# Fitting a nanobody to a TrmB N-terminal domain

How do you grip a small protein surface where greasy side chains sit among arginines, lysines and an aspartate? A binder has to cover the nonpolar parts while leaving the charged groups either water or a suitable partner. That was the problem posed by this target, a transcription regulator TrmB N-terminal domain-containing protein from the TACK group.

Target sequence: MAKAANIKRKIQEEELLQILKEKGPLTRTELMEITGVPRTTLYDKLVKLILKGKVRKVPVKGNGRGRPKVYYEVVS

Starting nanobody: QVQLQESGGGLVQAGGSLRLSCVASGRIDSPYLMVWFRQAPGKERKFVAAIDDDMTSYAESVKGRFTISRDNAKNTVHLQMNSLKPEDTAVYYCHSQDFLIRRPYWGKGTQVTVSS

This is the structural model for those sequences.
Amino acid sequence: MAKAANIKRKIQEEELLQILKEKGPLTRTELMEITGVPRTTLYDKLVKLILKGKVRKVPVKGNGRGRPKVYYEVVS
Amino acid sequence: QVQLQESGGGLVQAGGSLRLSCVASGRIDSPYLMVWFRQAPGKERKFVAAIDDDMTSYAESVKGRFTISRDNAKNTVHLQMNSLKPEDTAVYYCHSQDFLIRRPYWGKGTQVTVSS
């Protein structure tokens, strides 16, 4: 039994939504750091929440130039 | 506002391939979530694939057979569909969500028919 419980293979949509309610807005990288869930699994769940209208993605241009930074937040 | 136009549908034999395109027009200042849905006769519309920057997501039923990609120079999203099966027969819709969660945008759909 590894402390690898900190690397969650799965997360429920409601759990992800609650994290965004408490700590959002957050980037996918920040969500990965908080949850330990792989980026692709998080994205699968975020897409579902976005399509249900519960979460939105918000691109924010950073000062460091390059592609806009994207974070996710709960739709009020 | 964003307008979406699908193309590339048609009739193909099982095991064959098709490439769908969705051209987005209008003001695009930031990355959008672009999504393919499909609706088979008598069934509800179902998610197929989504793309957002470099990230992709797929329905389990199409993983390994379909590939979504984006050509930013032409504001076009593609769905490469390989190893097609009769159960892939559906109208395929392109869908876009802008970054401010405005009204969703839908294309008119393109028919894909896979015969055995």

All structures and effects here came from computation, and none from experiment. Numbering is sequential along each chain and follows no antibody scheme.

Initially, binder L33, V35, F37 and F47 covered the target's helical V47, I50 and L51. CDR2 lay along target Y43, while binder P31 and F99 met target P68 and P59, respectively. Each mutant was made from the best design so far, called the baseline, and compared with it.

## 1. Y32W + F99N

The binder bearing Y32W + F99N was predicted to stick about as well as the baseline. In CDR1, Y32 had only grazed target K57, and tryptophan found no lasting partner. In CDR3, position 99 traded target P59 for K57, which binder P31 now also touched. The contacts shifted without evident gain, and neither replacement was kept.

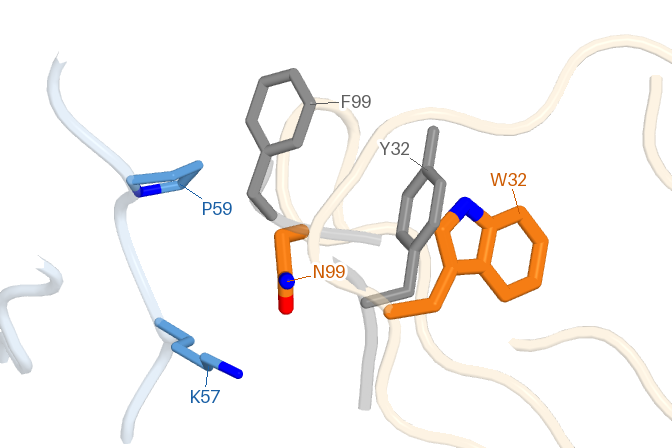
Y32W + F99N near target K57 and P59, with old side chains gray, new ones orange and target residues blue. Dashes in these pictures mark polar contacts in a single prediction; the description keeps to bonds found in a majority of the models.

## 2. Q97I + F99I

Given Q97I + F99I, the mutant was expected to roughly equal the baseline. Isoleucine at CDR3 position 97 merely brushed target I50 and L51, as glutamine had. I99 kept target P59 and added K57, but binder D52 lost its backbone hydrogen bond to target Y43. The changes may have offset each other, and the baseline stood.

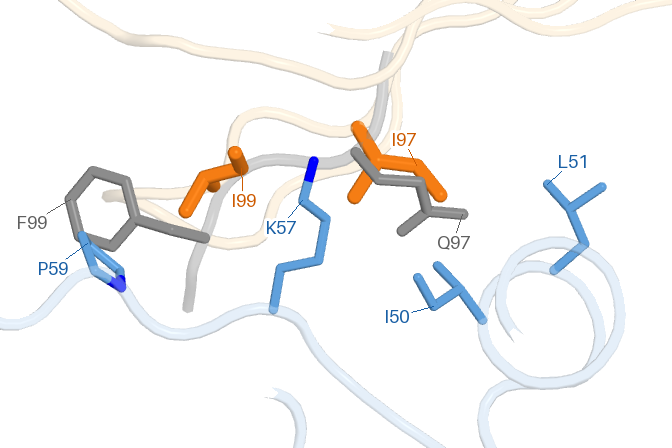
Q97I + F99I with target I50, L51, K57 and P59.

## 3. P31Y + Y32H

Binding-wise, P31Y + Y32H was a predicted improvement. Proline had touched only target P68; tyrosine also reached P59 and made a backbone hydrogen bond to K57. Binder L33 picked up target V47, while H32 had no stable contact. Aromatic rings sit well against prolines, so Y31 was the likelier contributor, though it was not tested alone. Both replacements entered the baseline.

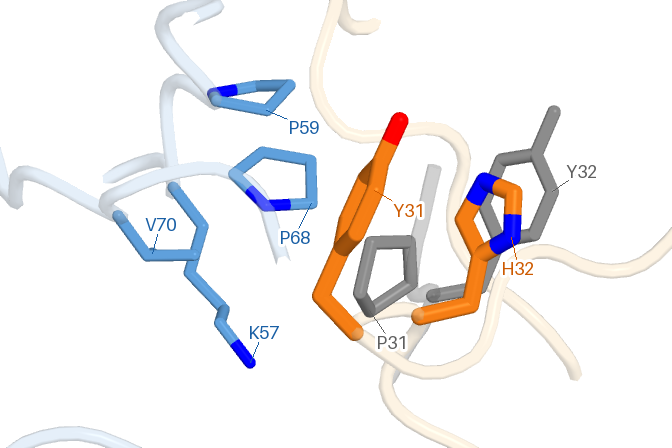
P31Y + Y32H with target K57, P59, P68 and V70.

## 4. M55K + T56L

M55K + T56L made the binder weaker in the prediction. In CDR2, M55 had rested against target R39, T40 and Y43. Lysine kept Y43 but brought a positive charge close to target R28, a plausible source of repulsion. Binder D54 swapped its salt bridges with target R28 and R39 for one with R67. Like threonine, L56 hardly engaged the target. The pair was dropped.

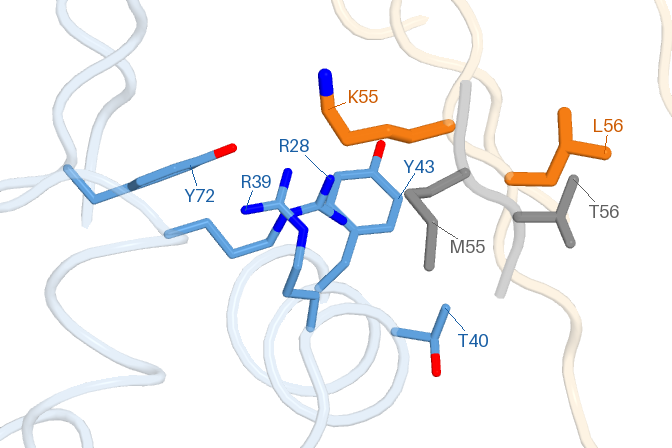
M55K + T56L with target R28, R39, T40, Y43 and Y72.

## 5. M55Y + I101D

With M55Y + I101D present, modelled binding appeared diminished. Y55 lay against target R28, R39 and Y43, with a hydrogen bond to R39 and a backbone one to Y43. CDR3 position 101 had no persistent contact before or after. These contacts did not explain the loss, and the mutant was discarded.

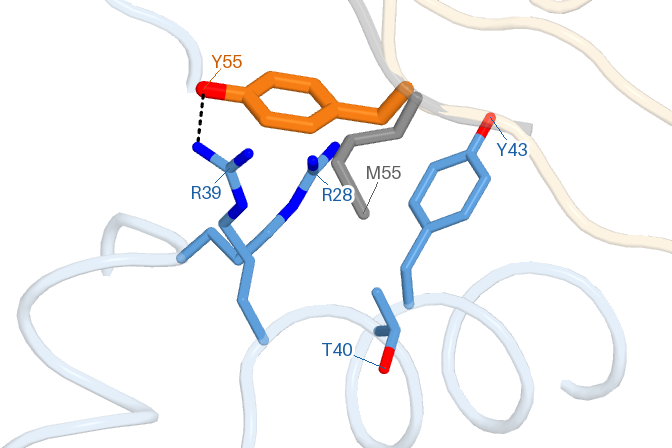
M55Y with target R28, R39, T40 and Y43.

## 6. D54G + I101T

The binder carrying D54G + I101T was predicted to hold on about as well as the baseline. Glycine removed the salt bridges from CDR2 to target R28 and R39, and T101 stayed clear of the target. Those bridges apparently contributed little in this arrangement, perhaps because water competes well for exposed charges. The baseline was unchanged.

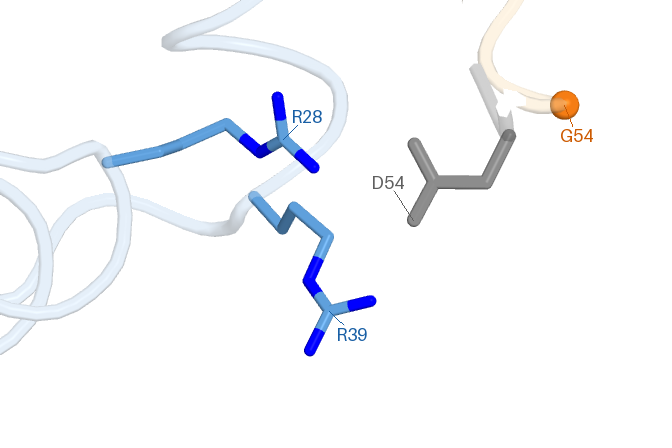
D54G with target R28 and R39.

## 7. Y31F + M55G

Given Y31F + M55G, the mutant was expected to surpass the baseline. F31 retained the backbone hydrogen bond to target K57 and left P68 to lie along the K57, V58 and P59 strand. G55 exchanged methionine's side-chain contacts for a backbone hydrogen bond to target Y43.

Nearby, binder D53 gained a salt bridge to target K57, and D54 let go of target R39 while gaining Y43 contact and a backbone hydrogen bond to R28. Glycine may have let CDR2 settle closer, but the credit could not be separated from F31. Both were carried forward.

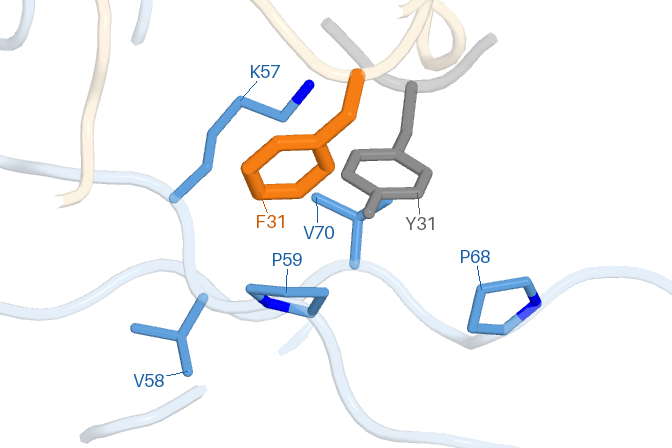
Y31F with target K57, V58, P59, P68 and V70.

## 8. F99R

For binding, F99R was predicted to be severely impaired. F99 had by now settled against target I50, R56 and K57, whereas the arginine mutant could not be placed reliably on the target. Asparagine and isoleucine had been tolerated here in earlier pairs, so positive charge beside R56 and K57 seemed a likelier cause than loss of the ring. F99 stayed.

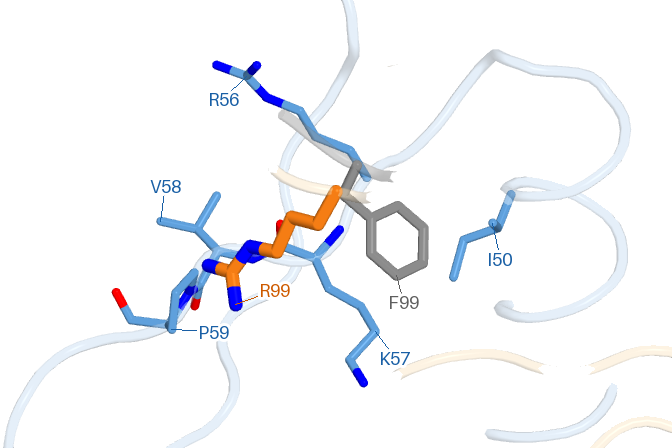
F99R, laid onto the earlier design's pose, with target I50, R56, K57, V58 and P59.

## 9. D54E

D54E made the nanobody a better binder, according to the model. Glutamate preserved what aspartate did: a salt bridge and backbone hydrogen bond to target R28, contact with Y43 and a hydrogen bond to Y72. It also reached target V70, as did binder F31. The extra methylene probably improved the nonpolar fit while keeping the polar partners. This isolated replacement became part of the baseline.

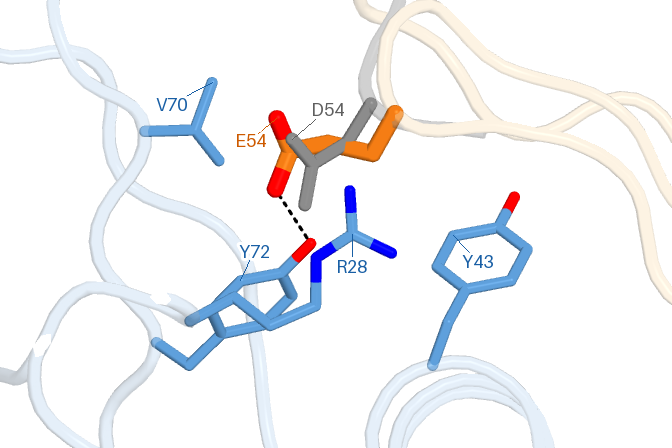
D54E with target R28, Y43, V70 and Y72.

## 10. F31W + G55Y

In the presence of F31W + G55Y, computed binding fell sharply. W31 kept the backbone hydrogen bond to target K57 but gave up V58 and V70 for P68. Y55 spread across target R28, R39, T40 and Y43, losing glycine's backbone hydrogen bond. Binder D53 switched from target K57 to R67, and E54 lost its backbone bond to R28. Added bulk at either position may have displaced the loops. Neither replacement survived.

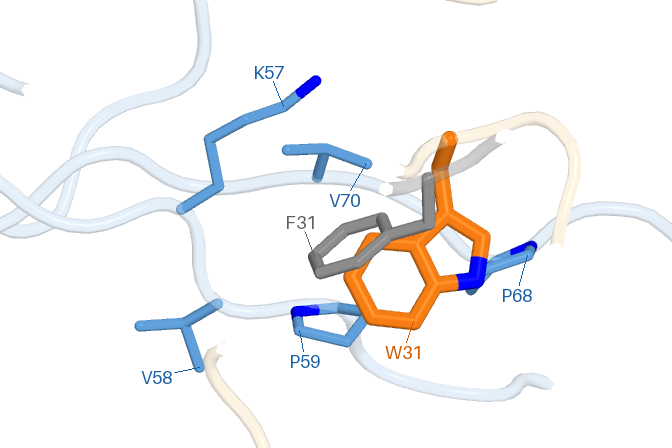
F31W with target K57, V58, P59, P68 and V70.

## 11. V35W + D52E

The binder bearing V35W + D52E was predicted to stick far less well than the baseline, and no trustworthy complex emerged. V35, in CDR1, had touched target L51. D52, in CDR2, had hydrogen bonded to target Y43 and formed a salt bridge with K57. Tryptophan could have crowded the helix, or the longer acid could have missed its partners. Both were rejected.

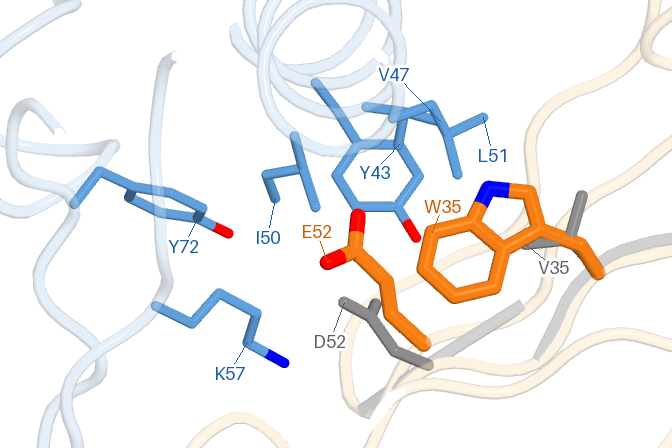
V35W + D52E, laid onto the earlier design's pose, with target Y43, V47, I50, L51, K57 and Y72.

## 12. E54D + G55M

Given E54D + G55M, the mutant was expected to fall far short of the baseline. Of glutamate's interactions, D54 retained only the salt bridge to target R28. M55 covered target R28, R39, T40 and Y43, but binder D53 lost target K57, and F31 lost side-chain contact with K57 and V58. Since aspartate had made richer contacts beside G55, methionine probably disturbed the loop's seating. The baseline kept E54 and G55.

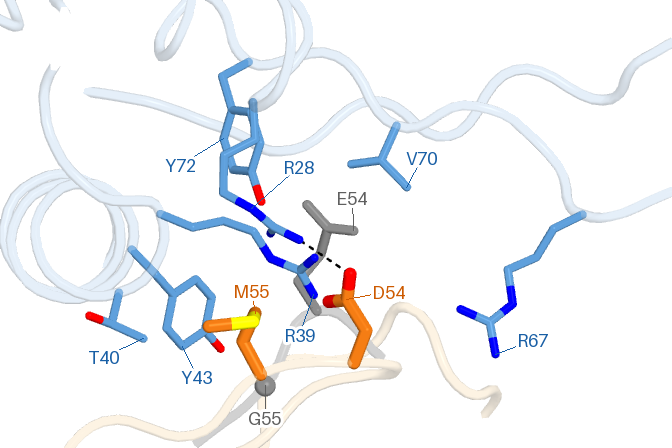
E54D + G55M with target R28, R39, T40, Y43, R67, V70 and Y72.

## 13. S57D

Binding-wise, S57D was heavily impaired in the prediction. This CDR2 serine had touched target Y43 and hydrogen bonded to target D44. Aspartate lost that bond and put one carboxylate next to another, while binder F31 slipped off target K57 and V58. Repulsion was the natural explanation, and serine was retained.

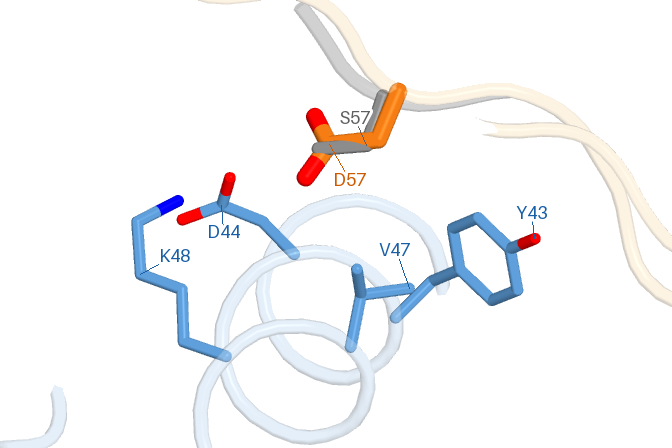
S57D with target Y43, D44, V47 and K48.

## 14. T56N + S57E

T56N + S57E weakened predicted binding. N56 remained at the fringe of target Y43, while E57 again replaced serine's hydrogen bond with a negative charge near target D44. Binder F47 lost target V47, and Q97 lost L51. The drop was smaller than with S57D, possibly because glutamate is more flexible, although N56 clouded the comparison. The pair was not kept.

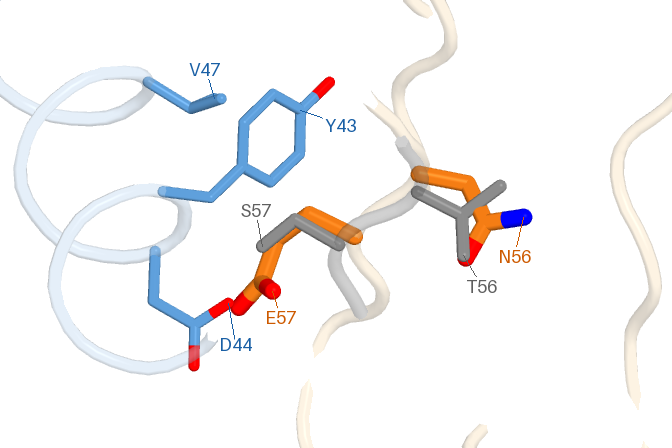
T56N + S57E with target Y43, D44 and V47.

## 15. L33R + D52N

With L33R + D52N, modelled binding appeared greatly diminished, and the binder's placement was uncertain. In CDR1, L33 had covered target V47 and L51, a poor environment for arginine. Asparagine also removed the charge that D52 had paired with target K57. Either could have been responsible, and the baseline remained.

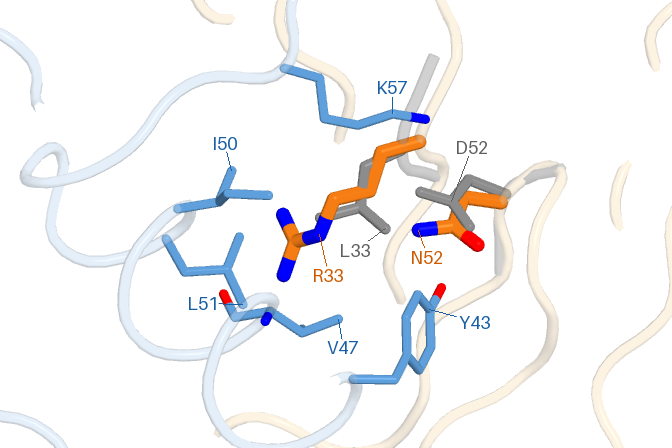
L33R + D52N, laid onto the earlier design's pose, with target Y43, V47, I50, L51 and K57.

## 16. L33S + D52G

The binder carrying L33S + D52G was predicted to stick much more poorly, again without a dependable complex. Serine offered little to cover target V47 and L51, and glycine had no side chain for target Y43 or K57. Shrinking these residues presumably removed useful contacts, though their roles were not separated. Both replacements were dropped.

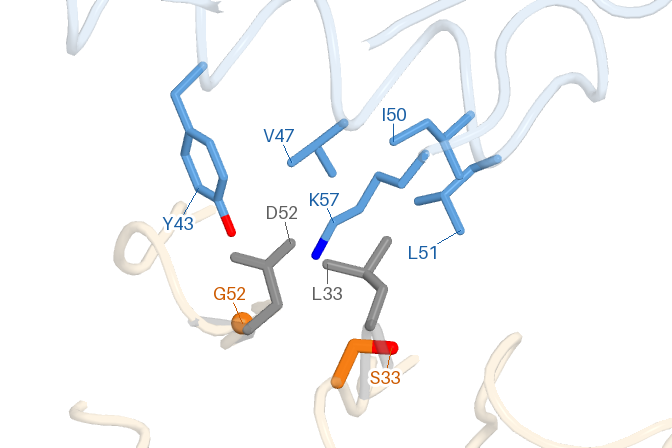
L33S + D52G, laid onto the earlier design's pose, with target Y43, V47, I50, L51 and K57.

## What this target wants

The best design was mutant 9, which differed from the start by P31F + Y32H + D54E + M55G. It had a confidently modelled interface and was predicted to bind far better than the starting nanobody.

Final sequence: QVQLQESGGGLVQAGGSLRLSCVASGRIDSFHLMVWFRQAPGKERKFVAAIDDEGTSYAESVKGRFTISRDNAKNTVHLQMNSLKPEDTAVYYCHSQDFLIRRPYWGKGTQVTVSS

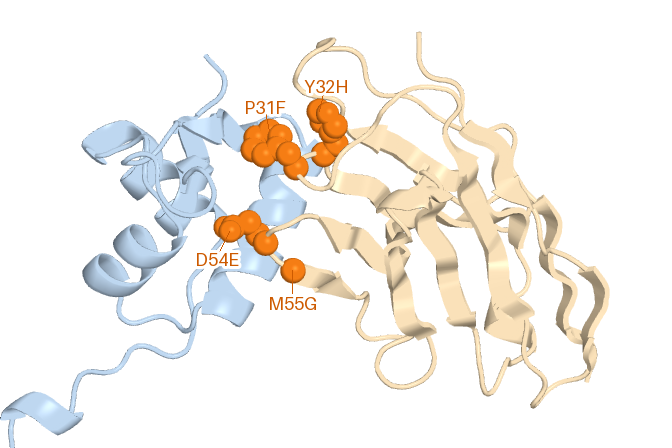
The final complex, with the target pale blue, the binder pale orange and side chains that differ from the start as orange spheres.

The predictions favored nonpolar cover for target V47 and L51, supplied by binder L33, V35, F37 and F47. Binder F31 suited the strand surface from target K57 to P59, together with V70, and F99 lay against target I50, R56 and K57.

In CDR2, they favored precisely placed acids: D52 and D53 facing target K57, and E54 reaching target R28, V70 and Y72. Beside these, glycine at 55 let the backbone meet target Y43, and the small, neutral S57 hydrogen bonded to target D44.

The predictions argued against arginine at binder position 99 and acids at 57. Mutants that put lysine or tyrosine at 55, restored methionine there, enlarged F31 or V35 to tryptophan, or replaced L33 or D52 also fared poorly, though always with a second replacement that might share the blame.